# Side-chain changes at the interface of a nanobody and a thioredoxin family protein

The target, a thioredoxin family protein from the Terrabacteria group, has this sequence, which may be a single domain: MKIVKISAIWCGGCLVMNKVWENIKRNYPSIEIISLDFDMDSEEVEKYNVGEILPVTIFYKNDNEVKRINGEVKEQVLIDVIEELK

The starting binder is a nanobody of 122 residues: QVQLQESGGGLVQPGGSLRLSCSASGSILILVLAGWYRQALGKQRELVANINLFGITKYIDSVKGRFTISRDNAKNMVYLQMNSLKPEDTAVYFCNARSGERFSNHRPPRYWGQGTQVTVSS

The predicted pose of the binder on its target:
Amino acid sequence: MKIVKISAIWCGGCLVMNKVWENIKRNYPSIEIISLDFDMDSEEVEKYNVGEILPVTIFYKNDNEVKRINGEVKEQVLIDVIEELK
Amino acid sequence: QVQLQESGGGLVQPGGSLRLSCSASGSILILVLAGWYRQALGKQRELVANINLFGITKYIDSVKGRFTISRDNAKNMVYLQMNSLKPEDTAVYFCNARSGERFSNHRPPRYWGQGTQVTVSS
């Protein structure tokens, strides 16, 4: 399983979720998590067709996108998706 | 709308320093992101550094340790201190800002200055 997360330093929900991602990384150390900055990594971010709302969290299984979450969510939402896709 | 005006560009020798300034004015003055882009002759415009409302910064690798972005929210000013300048830093430097609601998750509109030339030449 691979997760791509797209965030920005202007994005309030992205800043709030920093602690959530620290906990996810600690509890799921085998998951590859790729973090992209919307402004600094703009060329790479363009490939994911993000809309107007950040953060964006994209779940991959076997190199296929299987789930996408737009906007700030509670930690349990991410945990539920991870456990479903395991 | 937000208007951005740069100053402080010029010609310097390799190893020299310049300080760029950007003044923001207009009817919407909550700058949730401010930053500097540069465009060298024949190249695409690239982000150099940005800074958010709380002072969190990001830099491209080629300028880390040499460039420092800062802001003065009371004066609506954004600065780029450029030290140890190299010929590769030669470009037009553009002030850039995103203005919008504090703590918004929505992509805020972006504004550009007219640019200021920085030339690093022996």

The site centres on target residues Ile9 to Leu15, flanked by Asp37 to Met40 and by the loop from Val50 to Leu54. The nanobody reaches it with its binding loops, CDR1, CDR2 and CDR3, and part of its framework. Numbering is sequential along each chain and follows no antibody scheme.

All structures and binding effects described here are computed, not measured. Every change is made in the binder, and each mutant is compared with the parent sequence, meaning the best design up to that point.

## CDR3 and the neighbouring loops

The first mutant changes arginine 102 to phenylalanine, at a CDR3 position with no lasting target contact. Its predicted affinity is lower than that of the parent sequence. No reliable bound arrangement emerges, so contacts cannot explain the loss, although a hydrophobic ring may disturb the loop's shape.

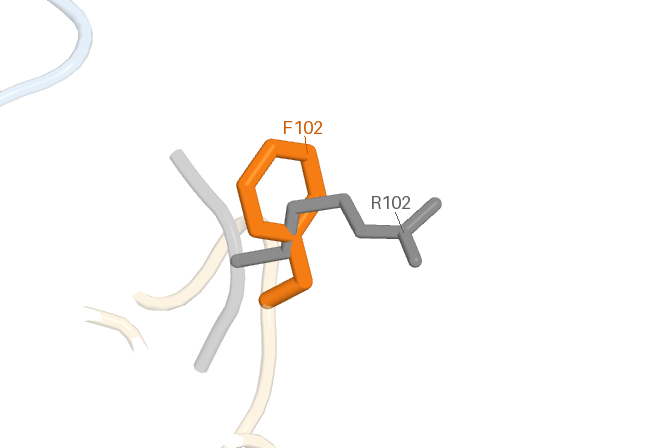
Arginine 102 to phenylalanine, laid onto the earlier pose, with the old side chain gray, the new one orange and no target residue (blue in other close-ups) near enough to draw. Here and below, any dashes link polar atoms that lie close in one sampled model; the description keeps to bonds found in a majority of the models.

Binder Asn105 hydrogen bonds to the backbone of target Gly13 and pairs, backbone to backbone, with target Leu54. With asparagine 105 changed to glycine, predicted binding is about the same, and the parent sequence stays. The Gly13 bond disappears, but the Leu54 pairing needs no side chain and survives, suggesting that the main chain matters more here.

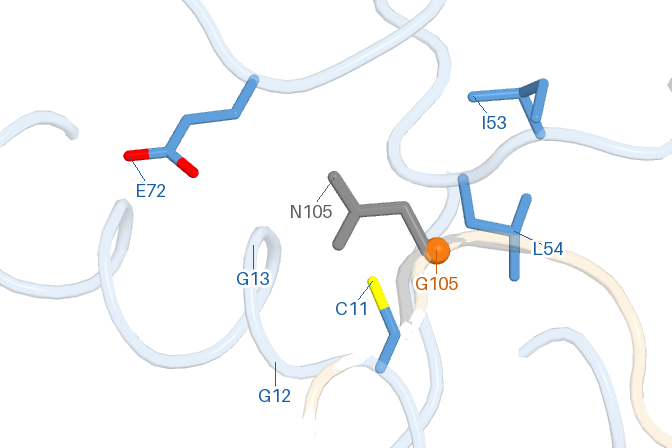
Asparagine 105 to glycine, with target Gly13 and Leu54 among the residues drawn.

The binder is next altered by asparagine 52 to serine and histidine 106 to arginine. Asn52 touches target Ile9 and bonds to its backbone, while His106 rests on target Ile53. The modelled grip tightens, and this mutant becomes the parent sequence. Both new residues keep those contacts, while binder Phe54 gains target Trp10 and binder Ile56 gains target Ile9 and Leu15. The smaller serine may let CDR2 settle closer, but neither change is tested alone.

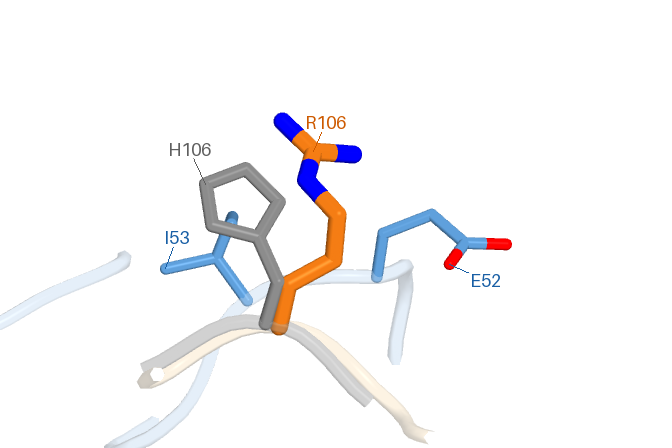
Histidine 106 to arginine, beside target Glu52 and Ile53.

Changing asparagine 105 to leucine replaces the residue bonded to target Gly13 and Leu54. The computed affinity is lower. Leucine only grazes target Glu52, Ile53 and Leu54, both hydrogen bonds vanish, and binder Arg106 leaves target Ile53, although binder Arg98 gains target Trp10. Since glycine is tolerated, the likely problem is a branched, nonpolar side chain displacing the backbone.

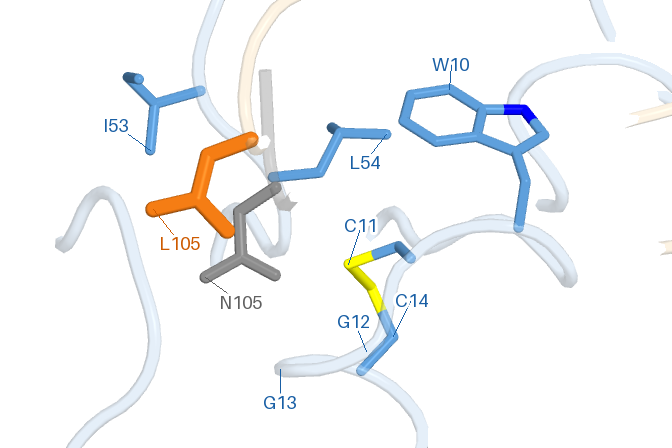
Asparagine 105 to leucine, with target Trp10 to Cys14, Ile53 and Leu54.

Another mutant combines valine 32 to isoleucine, serine 52 to asparagine and asparagine 105 to glycine. In the parent sequence these positions contact target Trp10, Ile9, and Gly13 with Leu54, respectively. Predicted binding is far weaker. Ile32 meets target Ile9 instead, Asn52 lacks the backbone bond, and Gly105 pairs with target Trp10, while binder Leu33 loses both Ile9 and Trp10. The interface appears to slip out of register, though no single change can be blamed.

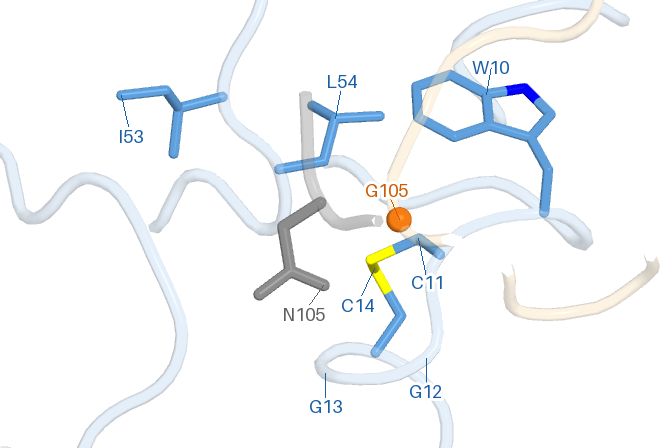
Asparagine 105 to glycine, with target Trp10 to Cys14, Ile53 and Leu54.

## The surface around target Ile9, Trp10 and Leu15

The changes leucine 33 to tyrosine, leucine 53 to isoleucine and serine 99 to alanine are made together. Of the old residues, only Leu33 steadily touches the target, at Ile9, Trp10 and Asp39. The predicted hold is firmer, and all three changes are carried forward. Tyr33 keeps the same partners, and Ile53 and Ala99 remain off the interface. Binder Asn50 gains target Ile9, and binder Arg98 and Arg107 gain target Trp10. An aromatic ring with a polar tip plausibly suits this hydrophobic patch bordered by an acid, but its contribution is not isolated.

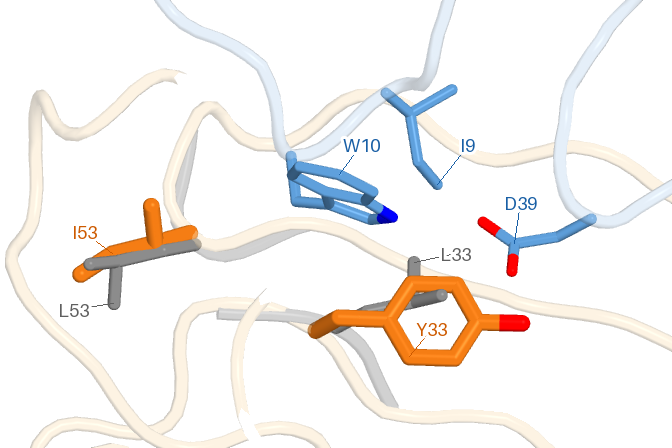
Leucine 33 to tyrosine and leucine 53 to isoleucine, with target Ile9, Trp10 and Asp39.

The next mutant carries tyrosine 33 to leucine, phenylalanine 54 to leucine and asparagine 105 to glycine. Tyr33 covers target Ile9, Trp10 and Asp39, Phe54 covers target Trp10, Gly12 and Leu15, and Asn105 has its usual hydrogen bonds. Affinity is predicted to fall. Leu33 misses Asp39, binder Leu54 merely brushes Leu15, and Gly105 keeps only its backbone pairing. Binder Ser52 also loses its bond to target Ile9, and binder Lys58 its salt bridge to target Asp37. As glycine alone was neutral earlier, the missing rings are the likelier cause.

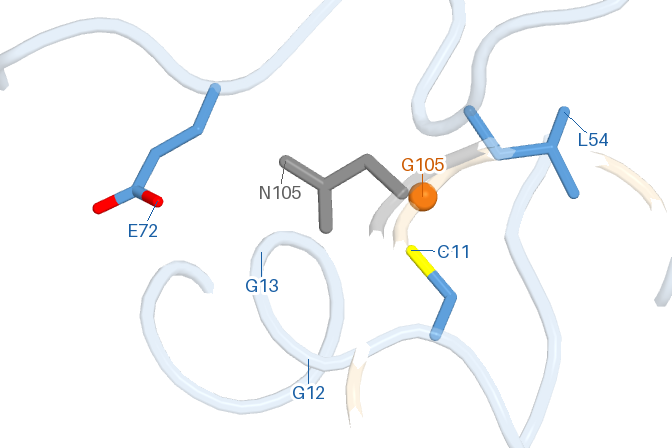
Asparagine 105 to glycine, with target Cys11 to Gly13, Leu54 and Glu72.

Tyrosine 33 to histidine is then paired with isoleucine 56 to tryptophan. The tyrosine lies against target Ile9, Trp10 and Asp39, and the isoleucine against target Ile9 and Leu15. With these changes, modelled binding is much weaker. His33 no longer reaches Asp39, while Trp56 keeps both partners. So small a difference in contacts hardly explains the drop; histidine may be too polar, or tryptophan too bulky.

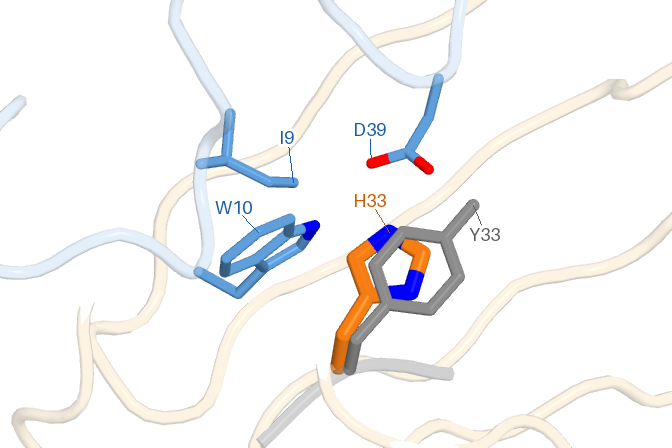
Tyrosine 33 to histidine, with target Ile9, Trp10 and Asp39.

The binder is altered by phenylalanine 54 to valine alone, removing the ring that spans target Trp10, Gly12 and Leu15. Its predicted grip loosens. Valine makes no persistent contact, and binder Ser52 again loses its backbone bond. Binder Phe103 now engages target Gly12 and Leu15, evidently without compensating. The ring at 54 probably both covers this patch and steadies CDR2.

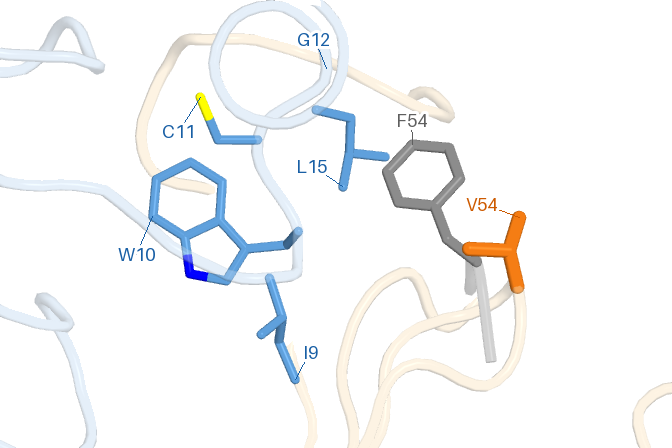
Phenylalanine 54 to valine, with target Ile9 to Gly12 and Leu15.

## The target loops on either side of CDR3

One mutant joins serine 52 to tyrosine, arginine 106 to tyrosine and arginine 107 to glycine. Ser52 bonds to target Ile9, and Arg106 lies on target Ile53. Arg107 touches target Trp10, Phe38 and Glu52 and bonds to the target backbone from Val50 to Glu52. The computed affinity is far lower, and the model finds no dependable placement. Crowding at 52 and removal of the well-connected Arg107 are both plausible causes.

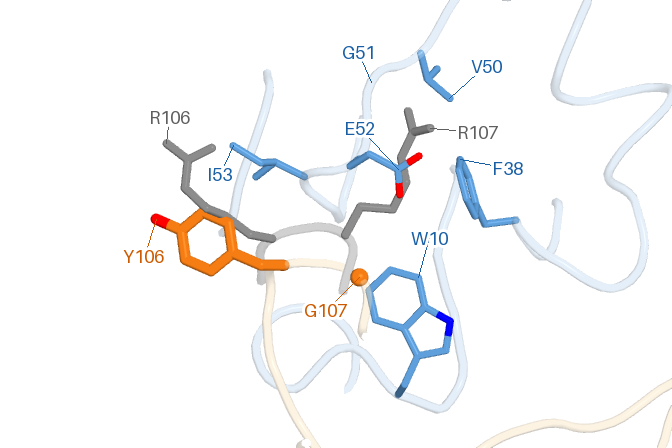
Arginine 107 to glycine and arginine 106 to tyrosine, with target Trp10, Phe38 and Val50 to Ile53.

Phenylalanine 54 to leucine and asparagine 105 to serine replace the residues contacting target Trp10, Gly12 and Leu15, and target Gly13 and Leu54, respectively. Binding is expected to be weaker than for the parent sequence. Ser105 retains only the backbone pairing, the new leucine scarcely reaches Leu15, and binder Ser52 loses its hydrogen bond. That bond fails in every mutant lacking Phe54, which points to the ring.

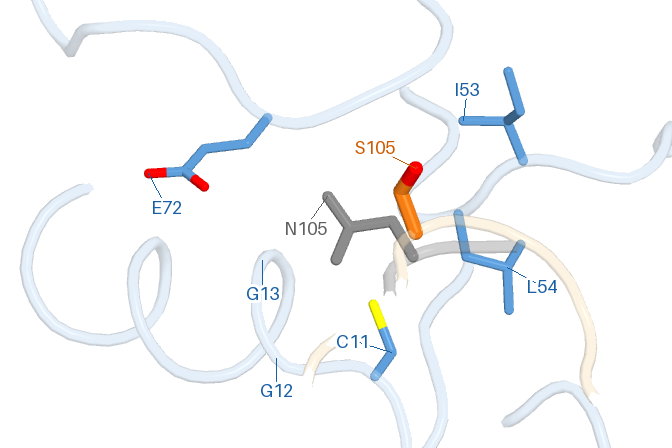
Asparagine 105 to serine, with target Gly13 and Leu54 among the residues drawn.

Phenylalanine 103 to glycine removes a side chain with no stable target contact. The modelled grip is tightened, and the change enters the parent sequence. Gly103 just skims target Gly12 and Gly13, while binder Lys58 loses target Met40 and binder Arg107 loses target Trp10. The contacts do not account for the gain; glycine may allow CDR3 an easier turn.

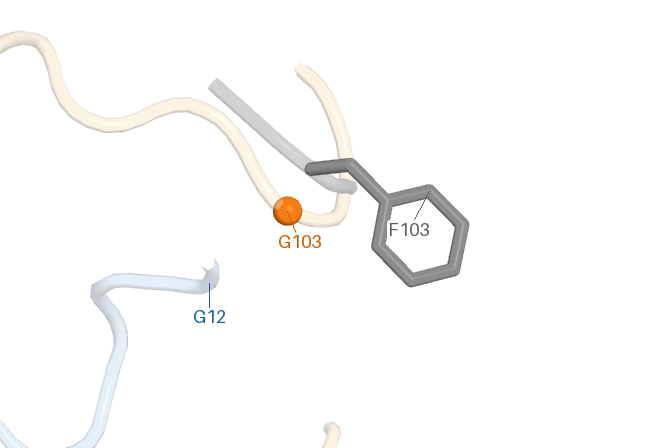
Phenylalanine 103 to glycine, beside target Gly12.

## CDR2 along target Ile9

Isoleucine 56 to glutamine accompanies lysine 58 to arginine. Ile56 touches target Ile9 and Leu15, while Lys58 touches Ile9 and forms a salt bridge with target Asp37. The mutant's predicted affinity is lower. All these contacts persist, so any explanation is tentative: polar glutamine may suit its hydrocarbon neighbours poorly, or arginine may fit less well despite keeping the charge.

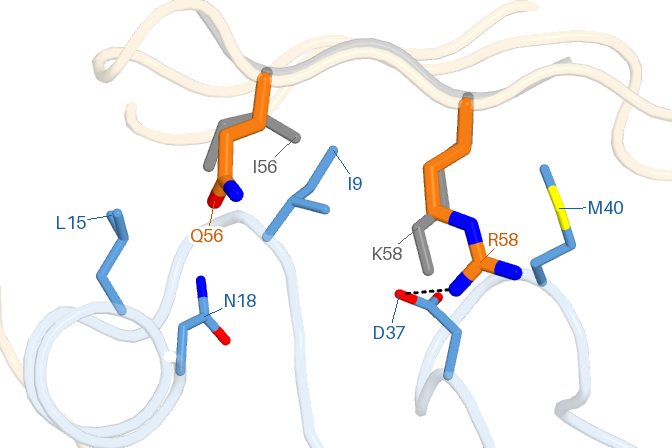
Lysine 58 to arginine and isoleucine 56 to glutamine, with target Ile9, Leu15, Asn18, Asp37 and Met40.

Serine 52 to histidine replaces the small residue bonded to the backbone of target Ile9. With histidine in place, computed binding is far weaker, and no trustworthy complex is obtained. Together with the earlier mutant carrying tyrosine here, this suggests that the position has no room for a ring.

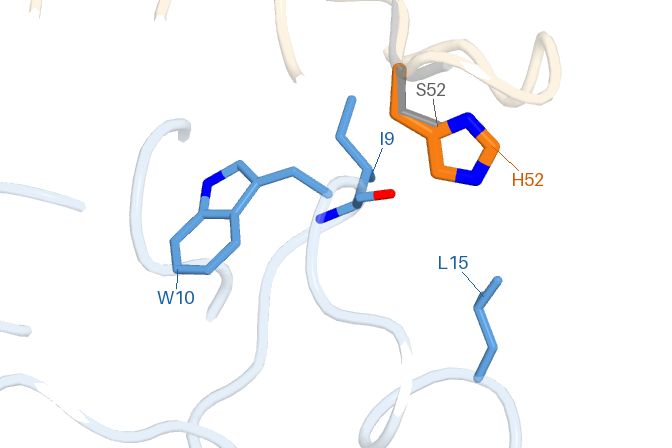
Serine 52 to histidine, laid onto the earlier pose, with target Ile9, Trp10 and Leu15.

## The region facing target Trp10 and Asp39

Tyrosine 33 to aspartate exchanges the ring lying on target Ile9, Trp10 and Asp39 for a short acid. The predicted grip is greatly loosened. Asp33 finds no steady partner, and the nanobody shifts, with framework Leu47 leaving target Asp39 and Met40. Lost hydrophobic cover and repulsion from Asp39 probably both contribute.

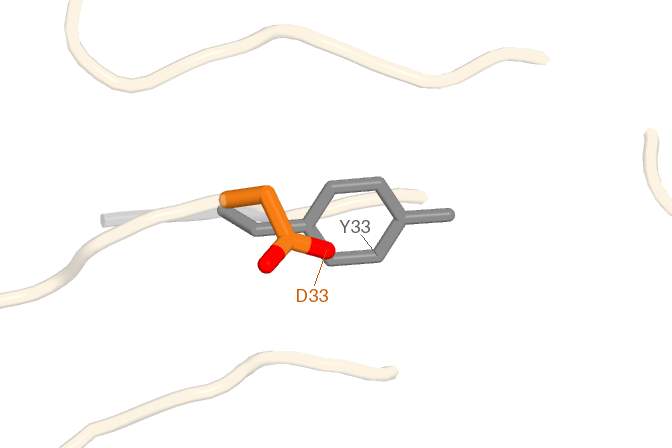
Tyrosine 33 to aspartate, with the old binder laid onto the new pose and no target residue near enough to draw.

Arginine 98 to glycine removes a side chain that rests on target Trp10 and forms a salt bridge with target Asp39. The predicted affinity is higher, and the change is retained. Gly98 has no lasting contact, but binder Ser52 and Arg107 now touch Trp10, and binder Lys58 regains target Met40. Removing the long side chain may let its neighbours close around the tryptophan, outweighing the lost charge pair.

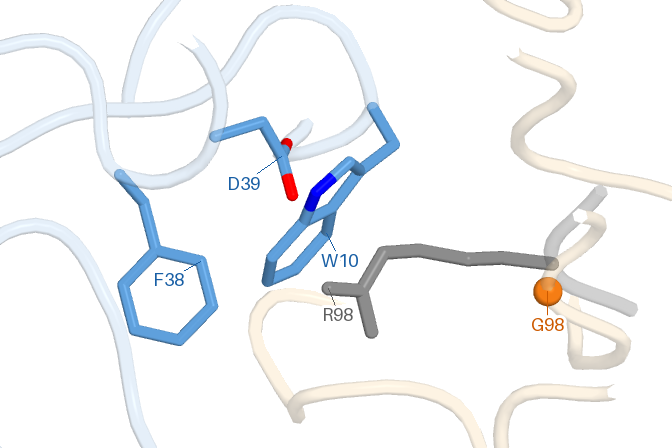
Arginine 98 to glycine, with target Trp10, Phe38 and Asp39.

Tyrosine 33 to lysine is combined with asparagine 50 to glutamine. Both old residues touch target Ile9, and the tyrosine also meets Trp10 and Asp39. Modelled binding is much weaker than for the parent sequence. Neither new residue holds a contact, the nanobody shifts, and binder Leu47 and Ser52 lose interactions. Although Gln50 may share the blame, a positive charge near Asp39 appears no substitute for hydrophobic bulk.

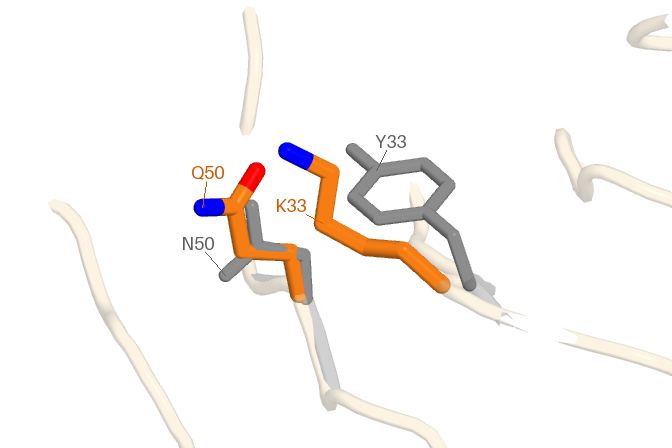
Tyrosine 33 to lysine and asparagine 50 to glutamine, with the old binder laid onto the new pose and no target residue near enough to draw.

## What the target asks of a binder

The best design carries Tyr33, Ser52, Ile53, Gly98, Ala99, Gly103 and Arg106. Its interface is modelled with confidence, and its predicted binding is far stronger than that of the starting nanobody.

Its sequence is: QVQLQESGGGLVQPGGSLRLSCSASGSILILVYAGWYRQALGKQRELVANISIFGITKYIDSVKGRFTISRDNAKNMVYLQMNSLKPEDTAVYFCNAGAGERGSNRRPPRYWGQGTQVTVSS

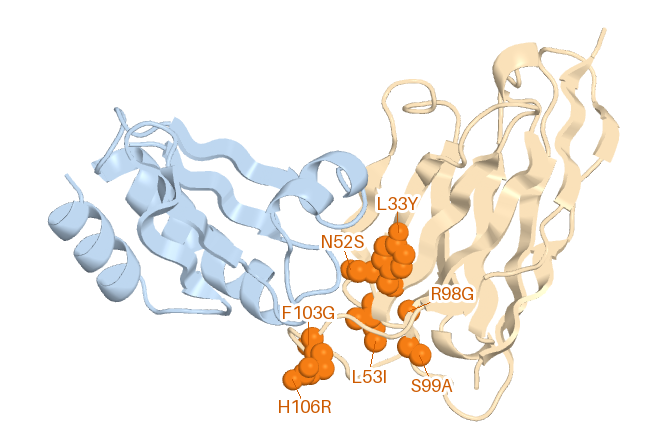
The final complex, with the target pale blue, the binder pale orange and side chains that differ from the start as orange spheres.

The predictions favor close, largely hydrophobic cover of target Ile9, Trp10 and Leu15. On the binder, this means tyrosine at 33, phenylalanine at 54, a small hydrogen-bonding serine at 52 and probably isoleucine at 56, supported by Val32 and Pro108. Around this core, binder Lys58, Arg107 and Arg110 pair with target Asp37, Glu52 and Asp39, respectively, though none is tested alone. CDR3 also pairs with the target backbone through positions 105 and 107, with asparagine or glycine acceptable at 105, and glycine is preferred at 98 and 103.

The predictions disfavor charged residues at 33, rings at 52, smaller aliphatic residues at 54, leucine at 105 and phenylalanine at 102. They also caution against keeping a salt bridge for its own sake, since a close fit around target Trp10 appears to be worth more.